# Shaping a minibinder for a Parcubacteria endonuclease

The binder covered a patch of an endonuclease from the Parcubacteria group, made up of loops bearing aromatic side chains, an adjoining helix, and a short strand with basic residues nearby. The starting design, an 89-residue minibinder, met this surface mainly through its third and fourth helices. All structures and binding outcomes here were computed, and none was measured.

Target sequence: MAVIGGKATSPKAARGVSGIRKDIDDETCFYSRWEANIARVFNFERIAWVHQPQRFSLGSHTYTPDFFLPDRGVYVEVKNYWNAYSLERDTKFRALYPNIPLRVISKKEYMKLQSLYAKDIKNWEYINSDWPESV

Starting binder sequence: QTEEQRLGLELLALMSPESRERYGKGVSRYAELEAKYGPKLRKEKAKAEHEAAEVLAENAEENPEFVPKLLKFIQASKARKAASGESSQ

Structure prediction before any mutation:
Amino acid sequence: MAVIGGKATSPKAARGVSGIRKDIDDETCFYSRWEANIARVFNFERIAWVHQPQRFSLGSHTYTPDFFLPDRGVYVEVKNYWNAYSLERDTKFRALYPNIPLRVISKKEYMKLQSLYAKDIKNWEYINSDWPESV
Amino acid sequence: QTEEQRLGLELLALMSPESRERYGKGVSRYAELEAKYGPKLRKEKAKAEHEAAEVLAENAEENPEFVPKLLKFIQASKARKAASGESSQ
């Protein structure tokens, strides 16, 4: 069978927003602008963070939160959209790990953070639309 | 009354009045769009689903008592859909 995967077409390339942001640090590859901007907020406020800190088992699959904040003892997930799948993953995590704090930065909180920080953070990455489907 | 319906009522009892209103708007809007248009308005149904799911997720983050009931509610909903599919829909 021919290996079509010899061509380097990936979902990551289709999104067009992945990459290292050297203003944030030299090594971390962010997969979304929202993640990157939240890390910029952490740096601006001098909050230590670890990107994709730990993989947790949810039984048949795994979950890796976007950040861990070691000085605060809390995991952080940046979530711009909820559906049945993401709700189930979040609920399973909380049920299996009830003593692990997980904070979710939803669209509302993200937009509040943007209004507070974007003009003061030099490399803030604005997004025109963030619904799951393109118009 | 089904197990899903009973669990739904238990979740509502744990919500603030604001959460009940937001959840109810999302659920009612989704049902209305499904009844009138079926699969045609997928974007609008996704927005309505998002609004309801967001309320459930917020309550699960804020109230540990909400989590085990919500998980059972999700599983009951999945079982209902599977049973409906097996019943020759």
């Amino acid at each position: 069978m021919a290996v079509i995967g010899g061509k380097a077409t990936s979902p990551k390339a289709a999104r067009g927003v992945s990459g290292i942001r050297k203003d944030i640090d030299d090594e971390t590859c962010f997969y979304s602008r929202w993640e990157a901007n939240i890390a910029r907020v952490f740096n601006f406020e001098r909050i230590a963070w670890v990107h994709q800190p730990q993989r947790f088992s949810l039984g048949s699959h795994t979950y890796t939160p976007d950040f861990f904040l070691p000085d605060r003892g809390v995991y952080v997930e940046v979530k711009n959209y909820w559906n049945a799948y993401s709700l189930e993953r979040d609920t399973k995590f909380r049920a299996l790990y009830p003593n692990i704090p997980l904070r979710v930065i939803s669209k509302k909180e993200y937009m509040k953070l943007q209004s507070l920080y974007a003009k003061d953070i030099k490399n803030w990455e604005y997004i025109n639309s963030d619904w799951p489907e393109s118009v | 009354q089904t197990e899903e319906q009973r669990l739904g009522l238990e979740l509502l009892a744990l919500m603030s009045p604001e959460s009940r209103e937001r959840y109810g708007k999302g659920v009612s809007r989704y049902a209305e769009l499904e009844a009138k248009y079926g699969p045609k308005l997928r974007k609008e149904k996704a927005k309505a689903e998002h609004e309801a799911a967001e309320v459930l997720a917020e309550n699960a983050e804020e109230n540990p008592e909400f989590v085990p009931k919500l998980l059972k509610f999700i599983q009951a909903s999945k079982a209902r859909k599977a049973a409906s599919g097996e019943s020759s829909q």

Each candidate was built from the working design, the best so far, and compared with it. Residues belong to the binder unless marked as the target's.

## The aromatic loop and its neighboring helix

The outcome of His50Ser, Ala53Ile, Ala57Met and Leu70Gln together was a predicted gain in binding, and this candidate became the working design. In helix 3, Ser50 kept histidine's hydrogen bond to the backbone of target Trp82 but lost touch with target Tyr81. The larger Ile53 added target Asn83 to its contacts with target Trp82 and Leu87, while Met57 reached beyond that tryptophan to target Leu87 and Asp90. In helix 4, Gln70 offered target Thr91 a hydrogen bond that leucine could not make. No single change could take the credit.

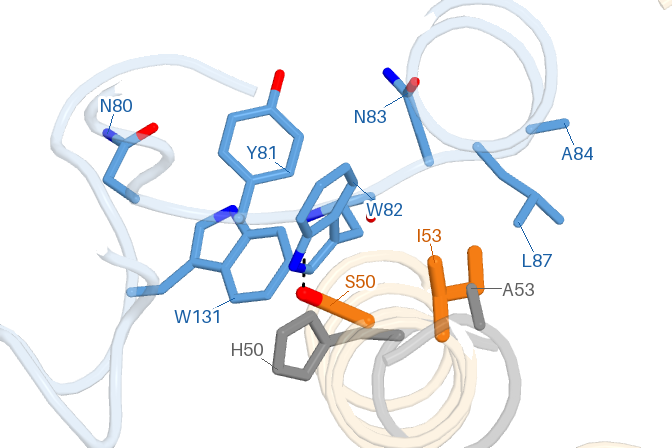
His50Ser and Ala53Ile near target Tyr81, Trp82 and Leu87, with old side chains gray, new ones orange and target residues blue. Throughout, dashed lines are the polar contacts of just the one model drawn; the text follows the consensus of the predictions, so the two can differ.

On this prediction, Arg22Gln with Gln70Ala would make binding far weaker. The candidate had no reliable placement on the target and was dropped. Removing Arg22 from beside target Lys108 should have eased repulsion, but alanine could not keep Gln70's hydrogen bond to target Thr91, a possible source of the loss.

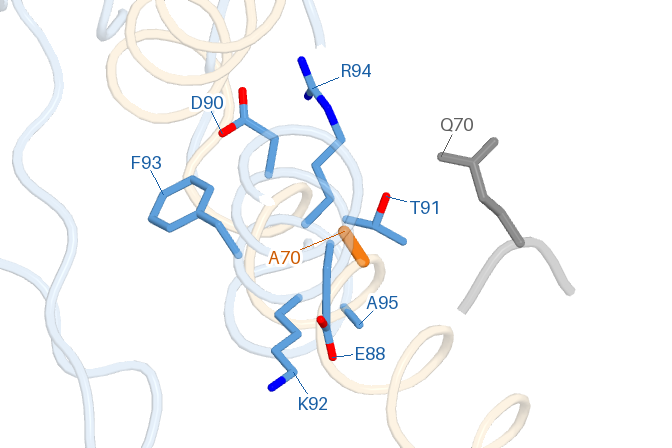
Gln70Ala near target Thr91, with the variant laid onto the earlier design's pose.

For Glu58Gln with Gln70Glu, predicted affinity fell steeply below the working design's, and the binding mode was uncertain. Glu58 had only grazed target Lys108. Glutamate at 70 kept glutamine's shape, but brought a charge and could no longer donate a hydrogen bond, which may have suited target Thr91 poorly.

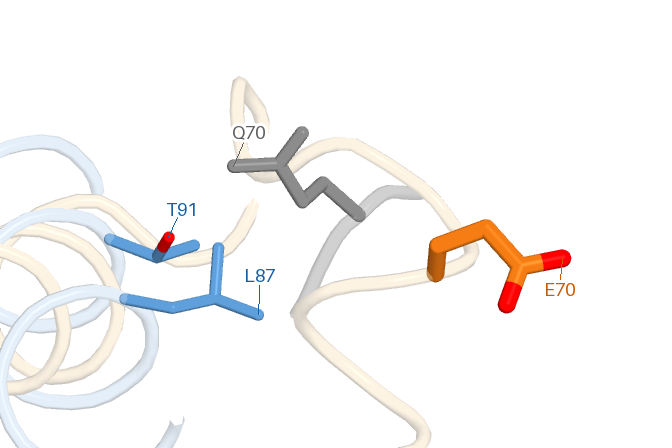
Gln70Glu beside target Leu87 and Thr91, overlaid on the earlier pose.

## Along the contact face of helix 3

The Ala46Trp and Glu54Trp mutant showed greatly diminished binding in the model, with no trustworthy arrangement of the complex. Ala46 had rested against target Trp131, while Glu54 had touched target Trp82 and Ser106 and hydrogen-bonded to the backbone of target Lys108. Two bulky rings may simply not have fitted.

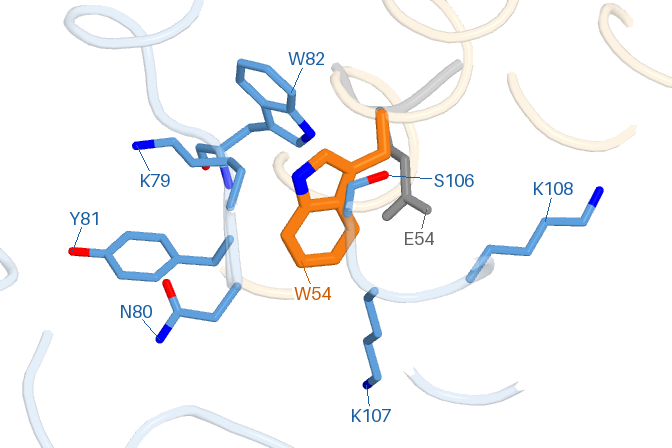
Glu54Trp among target Trp82, Ser106 and Lys108, overlaid on the earlier pose.

In our computational screen, Arg22Leu, Glu54Pro, Glu58Pro and Ile74Thr were together predicted to weaken binding severely. No dependable complex emerged. Prolines interrupt a helix's backbone hydrogen bonds, so they probably disturbed helix 3. Threonine also offered less nonpolar surface where Ile74 had lain against target Leu87, Glu88 and Thr91.

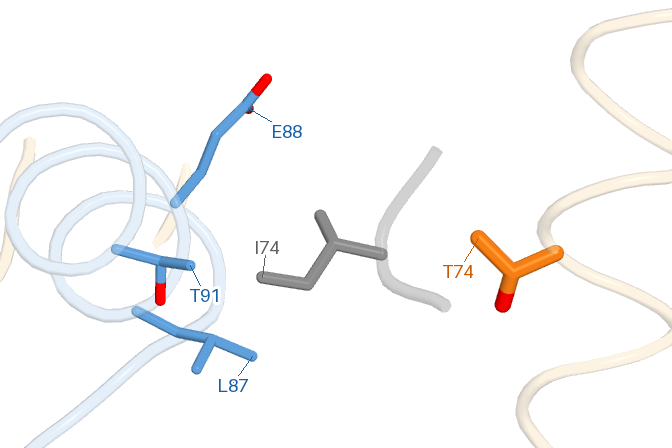
Ile74Thr facing target Leu87, Glu88 and Thr91, overlaid on the earlier pose.

The outcome of Ile53Glu with Met57Gln was a large predicted loss of binding, again without a credible placement. Both original side chains had covered target Trp82 and Leu87. Burying polar groups against that greasy patch, especially a charged glutamate, would probably have been costly.

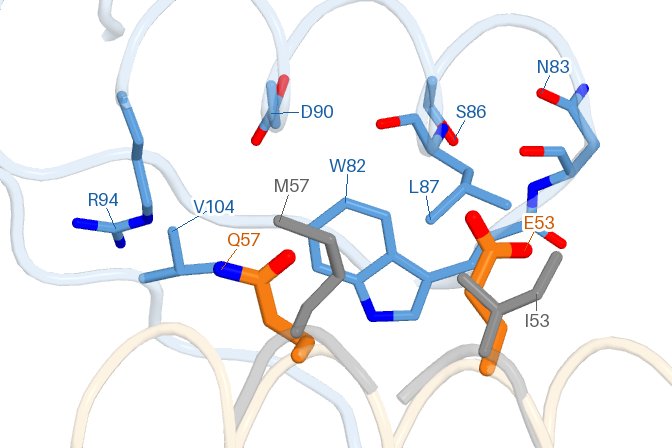
Ile53Glu and Met57Gln around target Trp82, Leu87 and Asp90, overlaid on the earlier pose.

On this prediction, Ser50His with Met57Ala would make binding stronger, and both reversions were carried forward. His50 kept the hydrogen bond to target Trp82's backbone and touched target Tyr81 in place of Trp131. Ala57 met only target Trp82, while Leu56 regained contact with target Leu87. Methionine's longer reach was evidently dispensable. The working design now differed from the start only by Ile53 and Gln70, supporting their value as a pair.

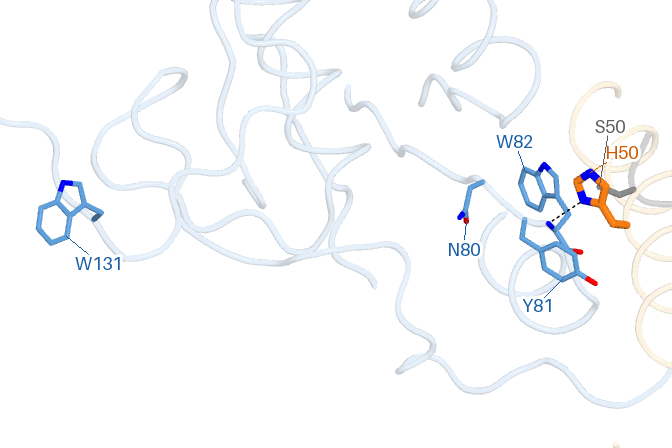
Ser50His beside target Tyr81, Trp82 and Trp131.

For Arg29Glu, Ala46Glu, Ile53Ala and Gln70Leu, computed affinity dropped far below the working design's. Position 29 made no stable target contact either way. Glu46 gave up alanine's backbone hydrogen bond to target Tyr81 and only brushed target Trp131. Ala53 lost target Asn83 and Leu87, and Leu70 touched target Thr91 without hydrogen bonding. Undoing the retained pair plausibly contributed, though the new glutamates could also have mattered.

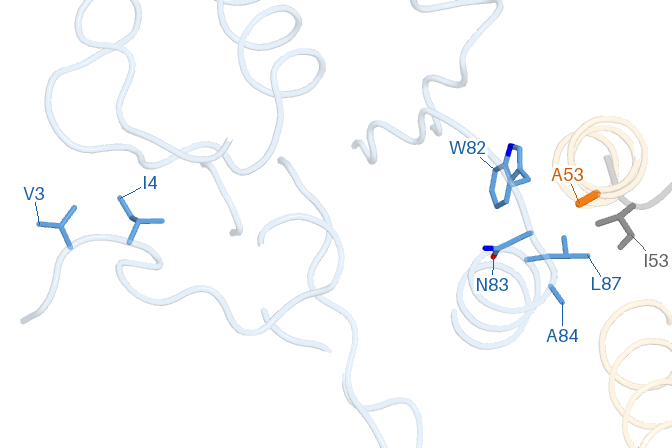
Ile53Ala near target Trp82, Asn83 and Leu87.

## Helix 4 and the tryptophan contacts

The His50Met and Val67Gln mutant had sharply diminished predicted binding. Met50 touched only target Tyr81, losing both contact with target Trp82 and the hydrogen bond to its backbone. Gln67 stayed against target Arg94 but left target Ala95, a small nonpolar partner that valine had seemed to suit.

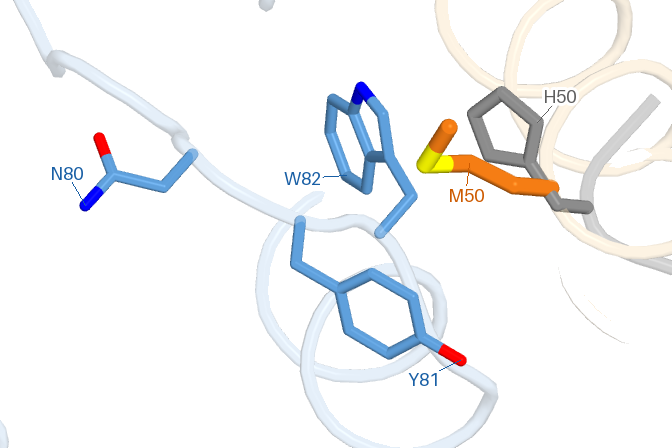
His50Met beside target Tyr81 and Trp82.

In our screen, Tyr23Thr with Phe73Tyr was predicted to weaken binding greatly, leaving the binder's placement unresolved. Neither original residue had touched the target consistently, so contacts did not explain the result. These aromatic side chains may have supported the binder's own fold.

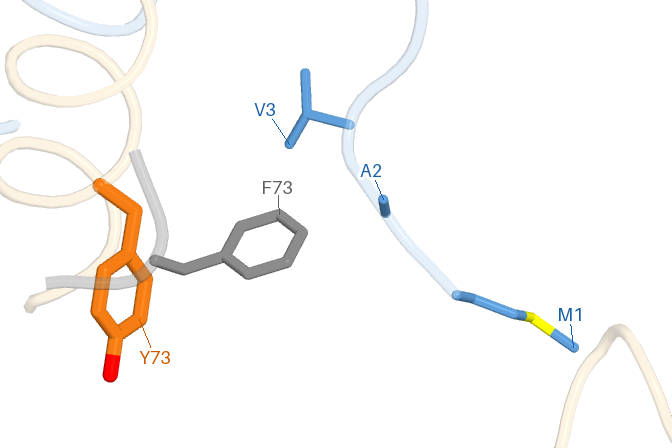
Phe73Tyr with target Met1, Ala2 and Val3, overlaid on the earlier pose.

The outcome of His50Ser with Lys69Leu was a predicted gain in binding, and both changes entered the working design. Ser50 retained the hydrogen bond to target Trp82's backbone and nestled against target Tyr81, Trp82 and now Trp131. Position 69, in helix 4, had no lasting target contact before or after, so any effect there was presumably indirect. Swaps in both directions at 50 had now accompanied gains, so serine could not be declared better than histidine on its own.

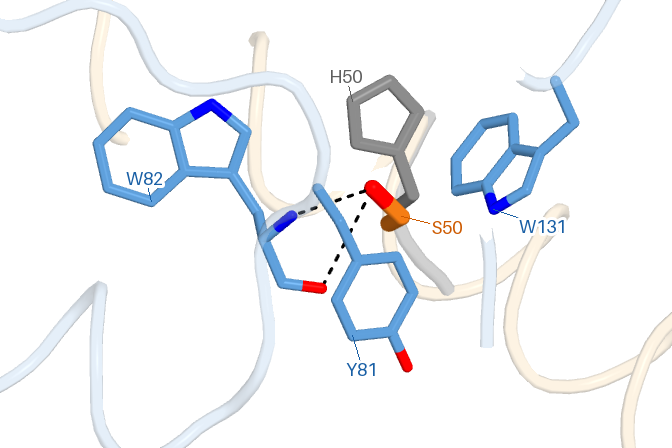
His50Ser among target Tyr81, Trp82 and Trp131, with the old binder laid onto the new pose.

On this prediction, Ser50Val with Ala57Val would make binding much weaker. Val50, lacking a hydroxyl, lost the backbone hydrogen bond and touched only target Trp82. Val57 added target Val104, but Ala46, Lys47 and Glu54 lost their contacts with target Tyr81, Trp131 and Trp82, respectively. The branched side chains may have nudged helix 3 away from these rings.

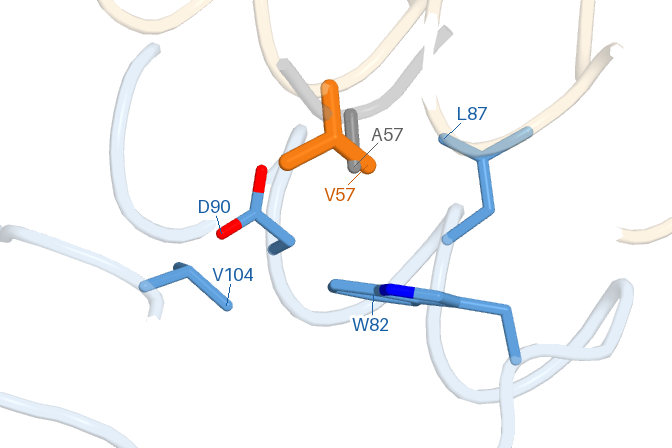
Ala57Val near target Trp82 and Val104.

For Ser50Val, Ile53Ser, Glu54Tyr and Ala57Leu, predicted affinity declined steeply. All four positions lost contact with target Trp82. Val50 retained only target Tyr81, Ser53 skimmed target Leu87, and Leu57 met target Val104 instead. Tyr54 still touched target Ser106 but lacked glutamate's hydrogen bond to the backbone of target Lys108. Leaving the tryptophan uncovered was a likely cause.

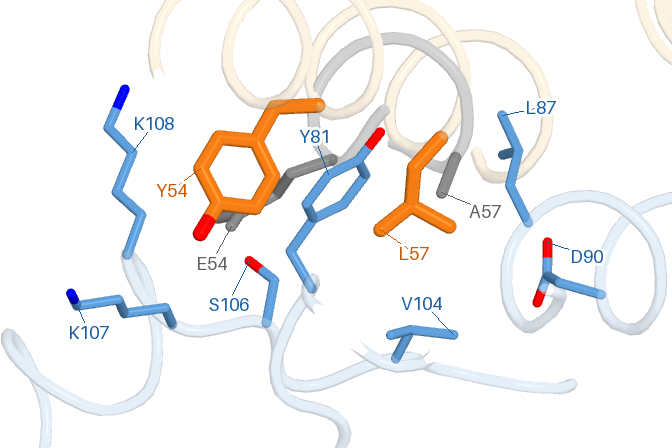
Glu54Tyr and Ala57Leu near target Val104, Ser106 and Lys108.

## Around the target's arginines and outer loops

The Lys47His and Ala60Gln mutant preserved predicted binding at about the same level and was not adopted. His47 lay against target Trp131 as lysine had. Ala60 had scarcely reached target Arg94, whereas Gln60 hydrogen-bonded to target Asp90 and Thr91. Meanwhile, Gln70 lost its own bond to that threonine and its contact with target Leu87, suggesting an exchange with no net benefit.

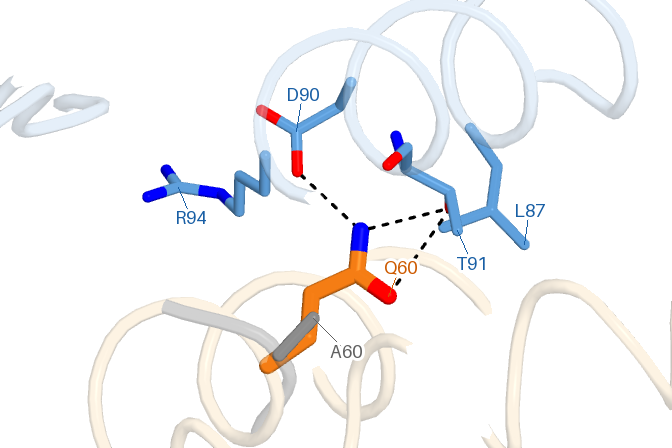
Ala60Gln beside target Asp90, Thr91 and Arg94.

In our screen, Ala46Phe with Val67Gln was predicted to weaken binding. Phe46 kept contact with target Tyr81 and reached target Val135, but Ser50 no longer sat snugly against target Tyr81 and Trp82, perhaps displaced by the ring. Gln67 again lost target Ala95, and Glu61 lost its close fit against target Arg103.

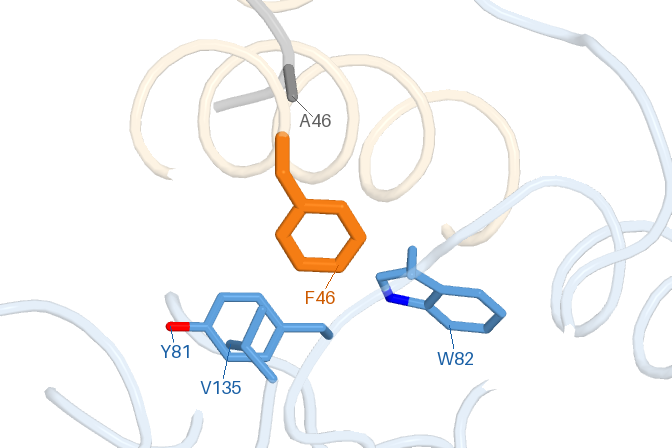
Ala46Phe near target Tyr81, Trp82 and Val135.

The outcome of Glu58Lys with Glu61Met was a large predicted loss of binding. Lys58 lost glutamate's faint contact with target Lys108, which now shared its charge. Met61 lay against target Arg94, Arg103 and Val104, but could not replace Glu61's salt bridges to the arginines or its hydrogen bond to the valine's backbone. Nonpolar contact seemed a poor substitute at this charged site.

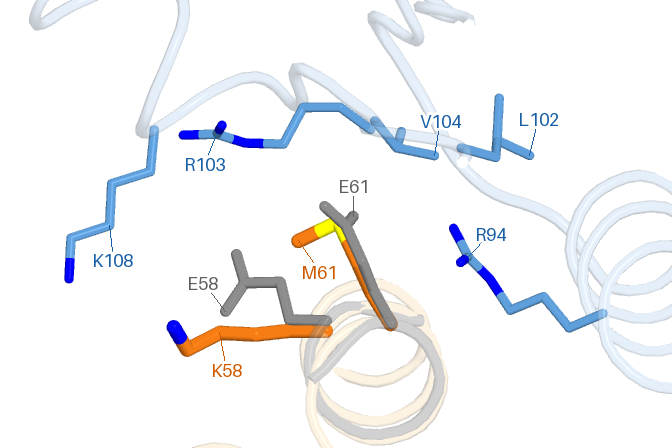
Glu61Met and Glu58Lys near target Arg94, Arg103, Val104 and Lys108.

## The complete interface

The best design overall carried His50Ser, Ala53Ile, Lys69Leu and Leu70Gln. It was predicted to bind far better than the start, with a confidently modelled interface.

Final binder sequence: QTEEQRLGLELLALMSPESRERYGKGVSRYAELEAKYGPKLRKEKAKAESEAIEVLAENAEENPEFVPLQLKFIQASKARKAASGESSQ

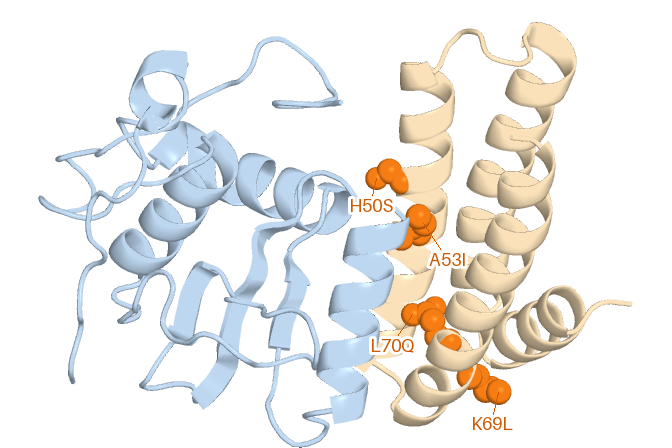
The final complex, with the target pale blue, the binder pale orange and side chains that differ from the start as orange spheres.

The predictions favored close coverage of target Trp82 and Leu87, with nonpolar isoleucine at 53 and a small alanine at 57. Position 50 suited serine or histidine, both able to hydrogen-bond to target Trp82's backbone. Along the target helix, they favored a neutral hydrogen-bonding glutamine at 70 facing target Thr91, flanked by nonpolar Val67 and Ile74.

Charged and polar contacts ringed this center. Glu61 paired with target Arg94 and Arg103, Glu54 bonded to target Lys108's backbone, and Glu18 formed a salt bridge with that lysine. Gln75 and Lys78 engaged target Glu88, though neither they nor Glu18 were varied.

Because changes came in groups, the warnings applied to combinations. The predictions disfavored candidates with large rings at 46 or 54, nonpolar residues at 50, polar residues at 53 or 67, prolines in helix 3, replacements for Gln70 or the aromatic pair at 23 and 73, or loss of the negative charge at 61.